The surface this binder covers on an allophanate hydrolase C-terminal domain-containing protein is mostly loops, bordered by the end of a helix and short stretches of strand. It mixes proline rings and other nonpolar side chains with acidic groups and exposed backbone.

Target sequence: MKELFVNGTLMRGLELHSNLSDAEFIGEFKTAPCYRLYSIDDIHPGMYEIASDETNGVSVAGEIYRMSDECWAKVESGEPPYLYCGPVKLDDGRTVDGILFPREKAEGIHKDISDLGDWRIYEASKA

Starting binder, a 78-residue minibinder: MSEESRRLWKEVMDILYRNGKKRLYKWFRLAAKYLPIDELIEYLKRKIRYLKSQLPEDVYKKVKKKMKKLIKRLEKER

In silico complex, binder last:
Amino acid sequence: MKELFVNGTLMRGLELHSNLSDAEFIGEFKTAPCYRLYSIDDIHPGMYEIASDETNGVSVAGEIYRMSDECWAKVESGEPPYLYCGPVKLDDGRTVDGILFPREKAEGIHKDISDLGDWRIYEASKA
Amino acid sequence: MSEESRRLWKEVMDILYRNGKKRLYKWFRLAAKYLPIDELIEYLKRKIRYLKSQLPEDVYKKVKKKMKKLIKRLEKER
Repeated sequence: MKELFVNGTLMRGLELHSNLSDAEFIGEFKTAPCYRLYSIDDIHPGMYEIASDETNGVSVAGEIYRMSDECWAKVESGEPPYLYCGPVKLDDGRTVDGILFPREKAEGIHKDISDLGDWRIYEASKA
Repeated sequence: MSEESRRLWKEVMDILYRNGKKRLYKWFRLAAKYLPIDELIEYLKRKIRYLKSQLPEDVYKKVKKKMKKLIKRLEKER
């Protein structure tokens, strides 16, 4: 069983949540304040951890699910380009697997939405 | 991309759209827009495996055949 932090379209009420039908919802969580959040052509978010000597990080809102290795493989194989699974620090001191996006593919290219820190809020702000 | 590769690409995209794969359609558009050709080829190879669980067998066999043709052409054109 693996736990996964998600901050985009896999969250409850969003387009891809059905891919988590076999996963257990654990709760709502936030990352430690060391991340930046981008909108990737308004299709999905992209999140990366800032360098240790930078101070412009934010906490990003998301959800944690517990799932089988089979369910995990489905989630990973179905991801859009450049999204990957990697370690994510939570504001409660834990490190869990989460969905990340390479800094060099986001910064200077896509829209920075870090001030909102929440993909759900961003999606709602466009309505 | 050559005209033939674009035609094959469009055929694959049409199959995804007509079979209700709206999200995969969007992701393939992102891949075509942002991935260098070598990364696009590898992305398509991975998605052939993924699509097996996402489509009825007859549709899957059809799209897999077209995607393999597309990949071969992209490999020659890079």

None of these binders has been made or assayed, so every structure and binding effect here is a prediction. Each candidate edits the current lead, initially the starting binder, and is compared with it.

What does L24Y/W27Y/L35G/Y43F do? Binder Leu24 has no steady contact, Trp27 covers target Leu16 and Gly78 through Pro80, and Leu35 and Tyr43 flank target Pro81. The set is computed to be unfavorable, with no reliable placement on the target. Glycine may loosen the binder's loop, though any edit could be responsible.

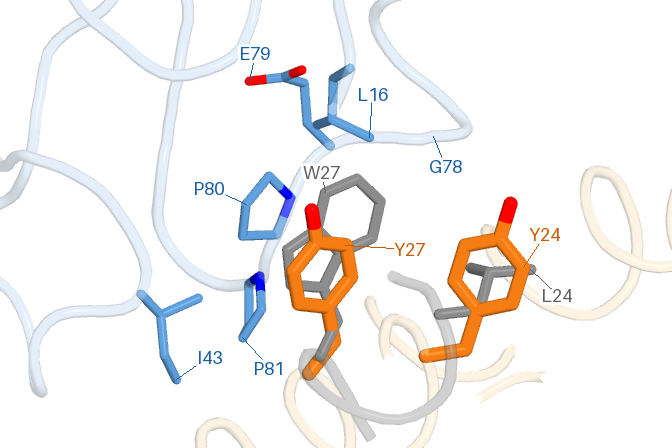
W27Y and L24Y near target Leu16 and Pro80, with old side chains gray, new ones orange and target residues blue. Dashes in these pictures mark polar contacts in a single prediction; the text follows the consensus of the predictions, so the two can differ.

How does Y43H/K47N fare? On the binder's third helix, Tyr43 rests on target Pro80 and Pro81, while Lys47 hydrogen-bonds to the backbone of target Ser77 and Glu79. The pair is computed to be strongly unfavorable, and its position is uncertain. Asparagine may be too short to reach that backbone.

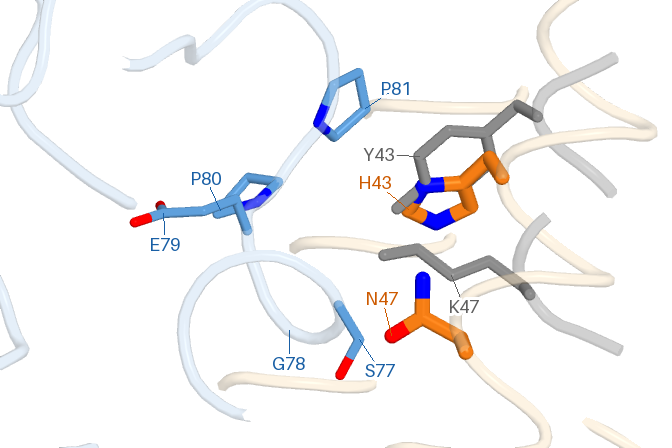
Y43H and K47N beside target Ser77 through Pro81.

What about L35I/K47D? Binder Leu35 lies against target Pro81 and Tyr82, and Lys47 bonds to target backbone. The computed effect is very unfavorable, leaving no trustworthy complex. Aspartate probably suits backbone carbonyls poorly, having a negative charge and no hydrogen to donate.

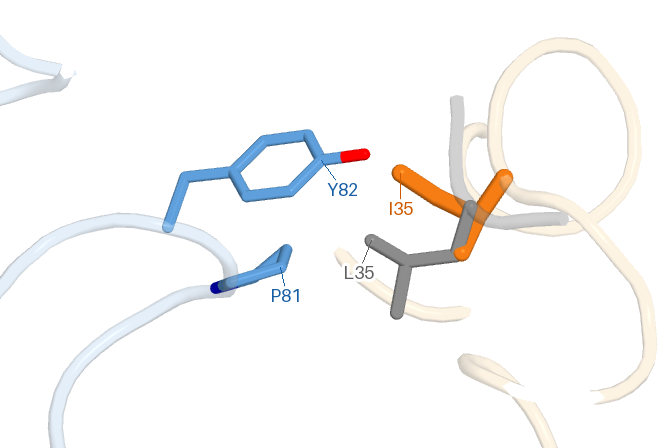
L35I overlaid on the earlier pose, near target Pro81 and Tyr82.

And K33M/Y34F? Binder Lys33 forms a salt bridge with target Asp41, while Tyr34 hydrogen-bonds to it and touches target His110. This is computed to be highly unfavorable, with no clear binding mode. Removing both charge and hydroxyl likely deprives the aspartate of its partners.

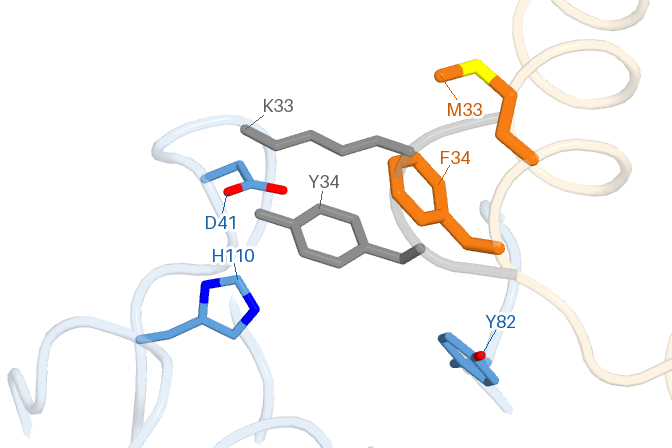
Y34F and K33M near target Asp41 and His110.

Where does R23E/A31M lead? On the second helix, binder Arg23 pairs with target Glu15, touches Leu16 and bonds to Ile43's backbone; binder Ala31 meets target Pro81. The result is computed to be sharply unfavorable and cannot be placed reliably. Charge repulsion from Glu15 or crowding by methionine could explain it.

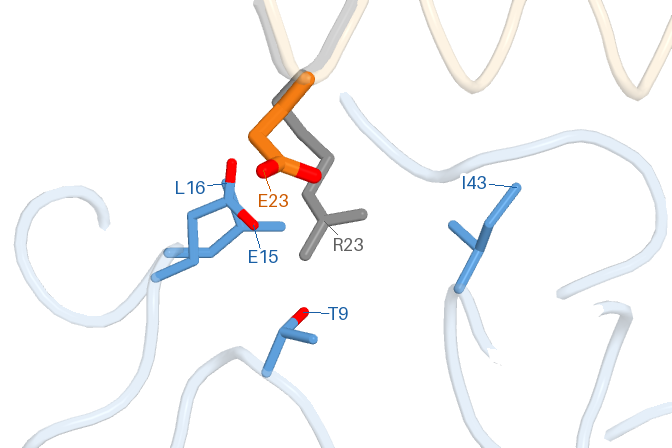
R23E overlaid on the earlier pose, near target Glu15, Leu16 and Ile43.

What comes of K26A/L35F/E39M/Y43L? Binder Lys26 grazes target Glu15 and Ile43, Leu35 and Tyr43 flank target Pro81, and Glu39 hydrogen-bonds to target Tyr82. Together they are computed to be very unfavorable, and the docking is doubtful. Methionine cannot replace glutamate's bond, one of several possible causes.

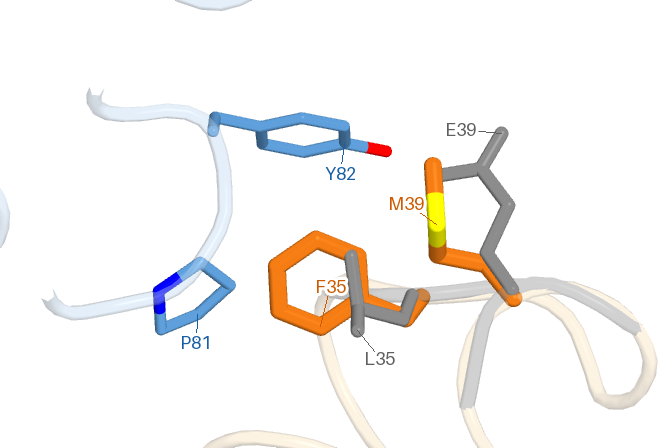
L35F and E39M overlaid on the earlier pose, near target Pro81 and Tyr82.

How about Y34M/E39Y? Binder Tyr34 and Glu39 hydrogen-bond to target Asp41 and Tyr82, respectively. The exchange is computed to be unfavorable, without a dependable pose, perhaps because it disturbs both polar anchors.

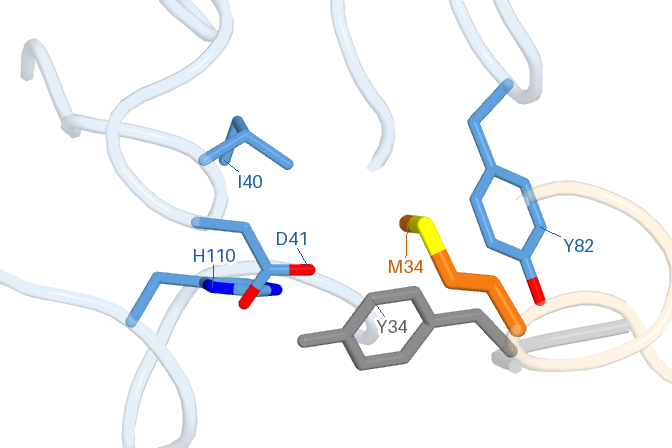
Y34M near target Asp41 and His110.

What follows from L35V/E39S/Y43V/K47R? The original binder residues line the target from Ser77 to Tyr82. This combination is computed to be unfavorable, its placement unresolved. Shorter side chains at 35, 39 and 43 may leave the target's loop poorly covered.

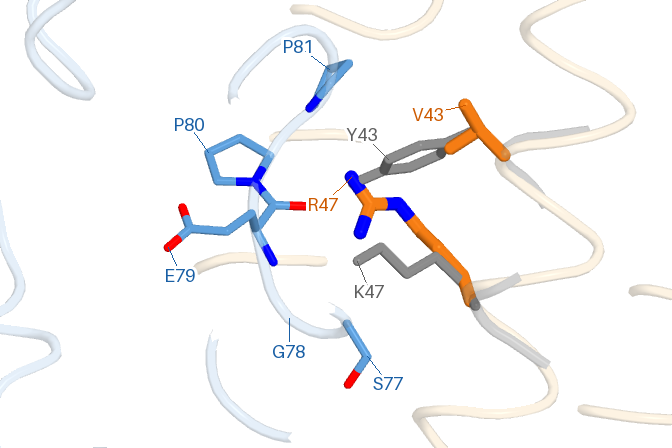
Y43V and K47R overlaid on the earlier pose, beside target Ser77 through Pro81.

What does E4R/R23L/W27L/Q54V change? Binder Glu4 and Gln54 lack steady contacts, while Arg23 pairs with target Glu15 and Trp27 spans target Leu16 to Pro80. The edits are computed to be roughly neutral, so the current lead stays. Binder Leu23 still touches target Glu15 and Leu16, Leu27 keeps only target Pro80, and Leu30 leaves target Pro81. The salt bridge seems dispensable here.

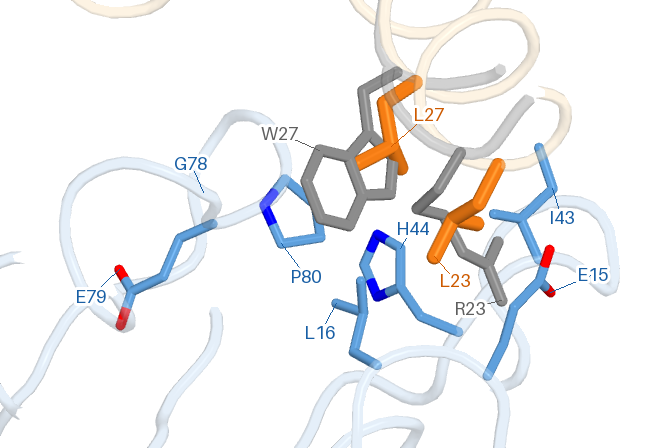
W27L and R23L near target Glu15, Leu16 and Pro80.

And P36V/E39Y? Binder Pro36 brushes target Tyr82, to which Glu39 hydrogen-bonds. A large unfavorable effect is computed, and no convincing complex emerges. Losing the carboxylate or the loop's rigid proline may be responsible.

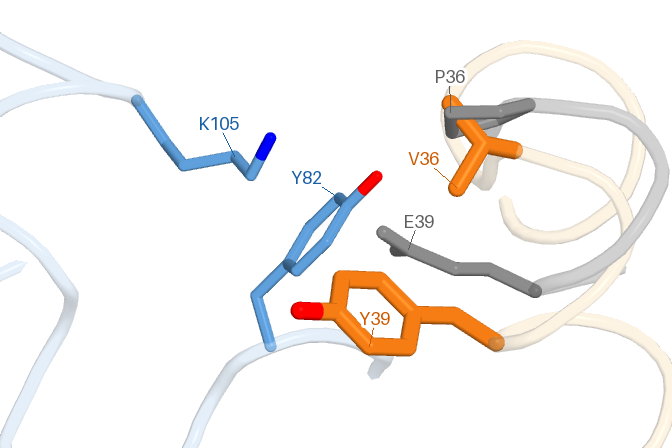
E39Y and P36V near target Tyr82 and Lys105.

How does W27Y/Y50N play out? Binder Trp27 covers target Leu16 and Gly78 through Pro80, and Tyr50 rests on target Ser77 and Gly78. The pair is computed to be strongly favorable and becomes the current lead. Binder Tyr27 now meets target Ile43, Glu79 and Pro80, while Asn50 bonds to target Ser77's backbone. Binder Arg23 and Tyr43 lose their packing on target Glu15 and Pro80, respectively. A small amide plausibly suits the exposed helix end, but neither edit is tested alone.

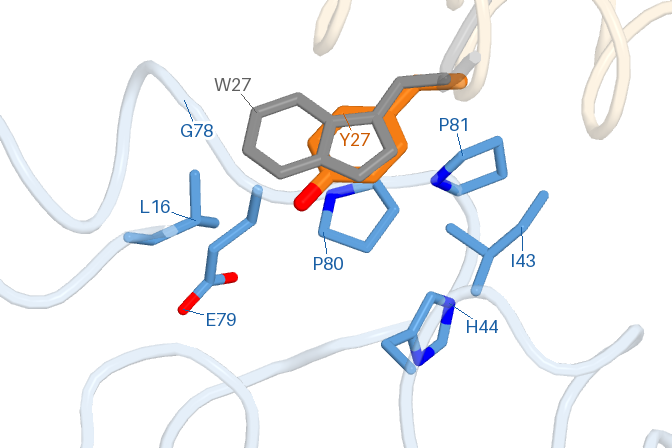
W27Y near target Ile43, Glu79 and Pro80.

What happens with Y27M/L30A/A31G/E39T? Binder Tyr27 and Leu30 lie between target Ile43 and the prolines, Ala31 grazes target Pro81, and Glu39 holds target Tyr82. The set is computed to be heavily unfavorable, with an uncertain pose. Alanine and glycine probably hollow out the central packing.

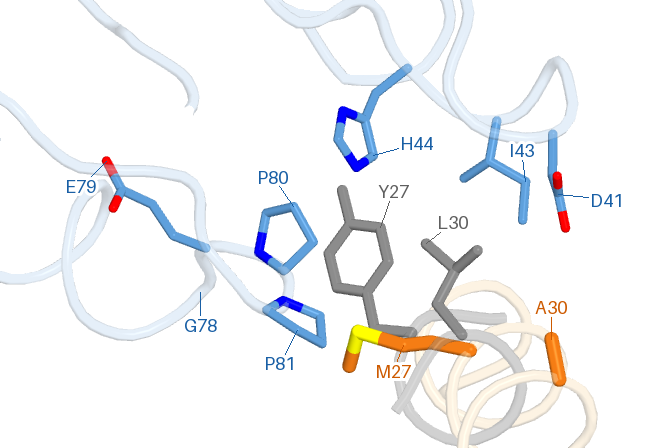
Y27M and L30A overlaid on the earlier pose, near target Ile43, Pro80 and Pro81.

What about Y27L/L35Q? Binder Tyr27 touches target Ile43, Glu79 and Pro80, and Leu35 touches target Pro81 and Tyr82. These edits are computed to be unfavorable. Binder Gln35 retains those neighbors, but Leu27 reaches only Pro80 and Asn50 loses its backbone bond. Thinner contact may be the cost.

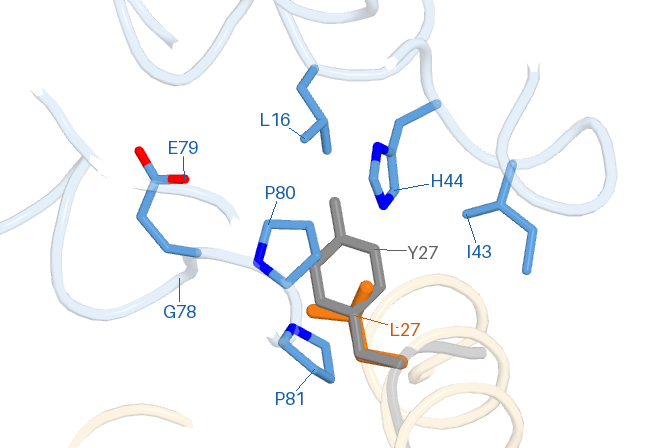
Y27L near target Ile43, Glu79 and Pro80.

How does L24Y/Y27L compare? Binder Leu24 has no steady partner, while Tyr27 bridges target Ile43 and Pro80. The computed outcome is strongly unfavorable. Binder Tyr24 merely skims target Ser77, Leu27 keeps only Pro80, and Leu30 leaves target Ile40. Binder Tyr43 gains a bond to target Glu79's backbone, apparently too little to offset the lost packing.

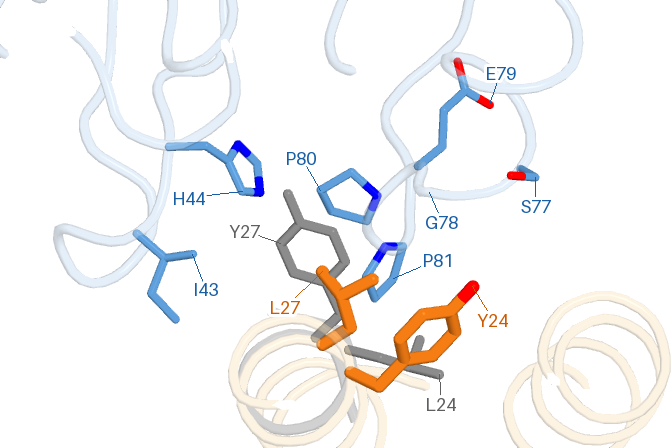
Y27L and L24Y near target Ile43, Ser77 and Pro80.

And R23F/L24Y/Y27L/Q54V? Binder Arg23 now packs only on target Leu16, Tyr27 bridges target Ile43 and Pro80, and Leu24 and Gln54 lack steady contacts. This set is computed to be favorable and takes over as the current lead. Binder Phe23 nestles among target Thr9, Glu15, Leu16 and Ile43, with Tyr24 also on Leu16 and Leu27 on Pro80. Binder Arg46 gains backbone bonds to target Glu76 and Glu79, Lys47 trades target Ser77 for Gly78, and Asn50 loses its Ser77 bond. Only R23F and Q54V distinguish this from the previous candidate. Since Val54 makes no steady contact, the phenyl ring is the likelier cause.

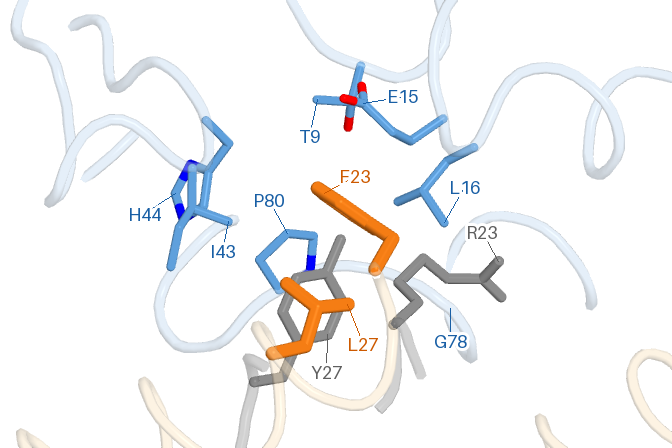
Y27L and R23F near target Thr9, Leu16, Ile43 and Pro80.

What does F23Y/E39D/Y43L/R46M bring? Binder Phe23 sits by target Leu16, Glu39 bonds to target Tyr82, Tyr43 touches target Pro81, and Arg46 bonds to target backbone. The change is computed to be very unfavorable, with no credible placement. A buried hydroxyl, a shorter acid or the missing arginine could each contribute.

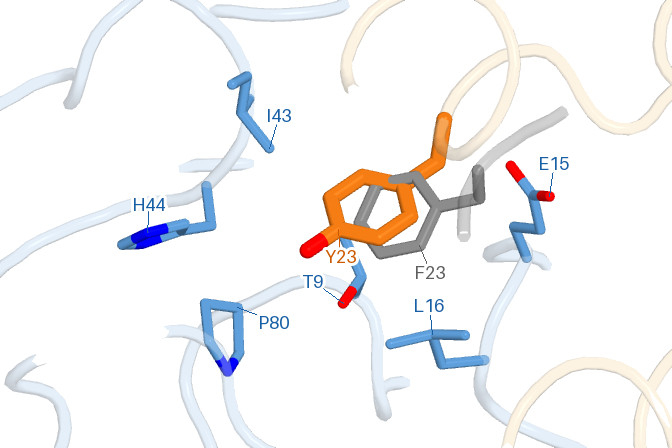
F23Y near target Thr9, Leu16 and Ile43.

How does K33Y/P36M fare? Binder Lys33 pairs with target Asp41, and Pro36 lightly touches target Tyr82. The pair is computed to be markedly unfavorable, leaving the binding mode unclear. As with K33M, the lost salt bridge is a suspect, though neither edit is isolated.

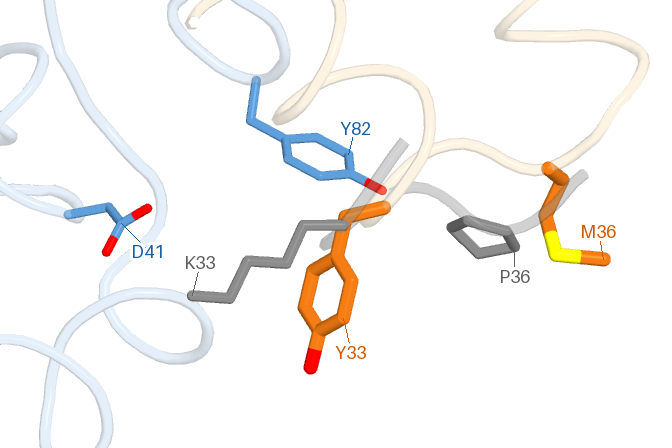
K33Y and P36M near target Asp41 and Tyr82.

What comes of L35Q/Y43F? Binder Leu35 touches target Pro81 and Tyr82, and Tyr43 also meets Pro81. The edits are computed to be favorable and are kept. Both new side chains preserve those contacts, while binder Lys47 shifts its backbone bonding from target Gly78 to Ser77 and Glu79. Each edit appeared earlier in an unfavorable set, and the contacts do not clearly explain the gain.

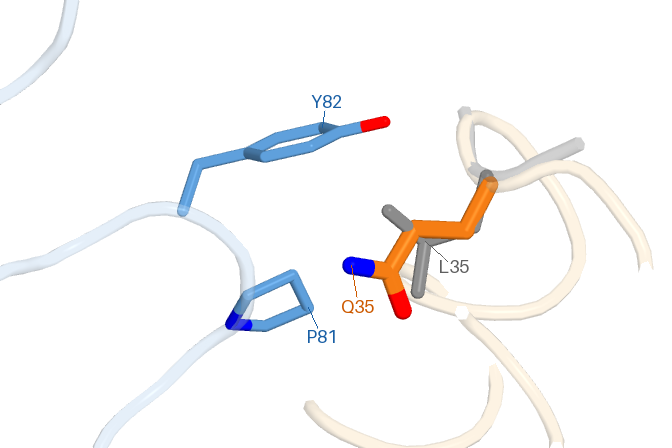
L35Q near target Pro81 and Tyr82.

That candidate is the best overall, computed to be far more favorable than the start, with a confidently predicted interface. It carries R23F/L24Y/W27L/L35Q/Y43F/Y50N/Q54V.

Final sequence: MSEESRRLWKEVMDILYRNGKKFYYKLFRLAAKYQPIDELIEFLKRKIRNLKSVLPEDVYKKVKKKMKKLIKRLEKER

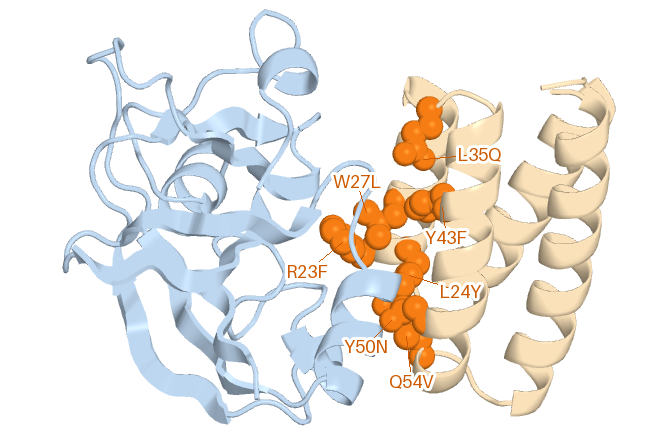
The final complex, with the target pale blue, the binder pale orange and side chains that differ from the start as orange spheres.

The predictions favor a nonpolar center with polar anchors around it. Binder Phe23 and Tyr24 cover target Leu16, while Leu27, Leu30 and Phe43 cover target Ile43 and the prolines. Leucine at 27 is favorable only in designs with Phe23. Binder Lys33 and Tyr34 supply charge and a hydroxyl to target Asp41, and Glu39 holds target Tyr82, with Gln35 packed alongside. Long, positive side chains at binder 46 and 47 and a small amide at 50 suit the target's exposed backbone from Lys74 to Glu79.

The predictions disfavor sets that put acids at binder 23 or 47, shrink Leu30, remove the ring at 43, or replace Lys33, Tyr34, Pro36 or Glu39. Because edits always come in groups, these preferences remain inferences about individual positions.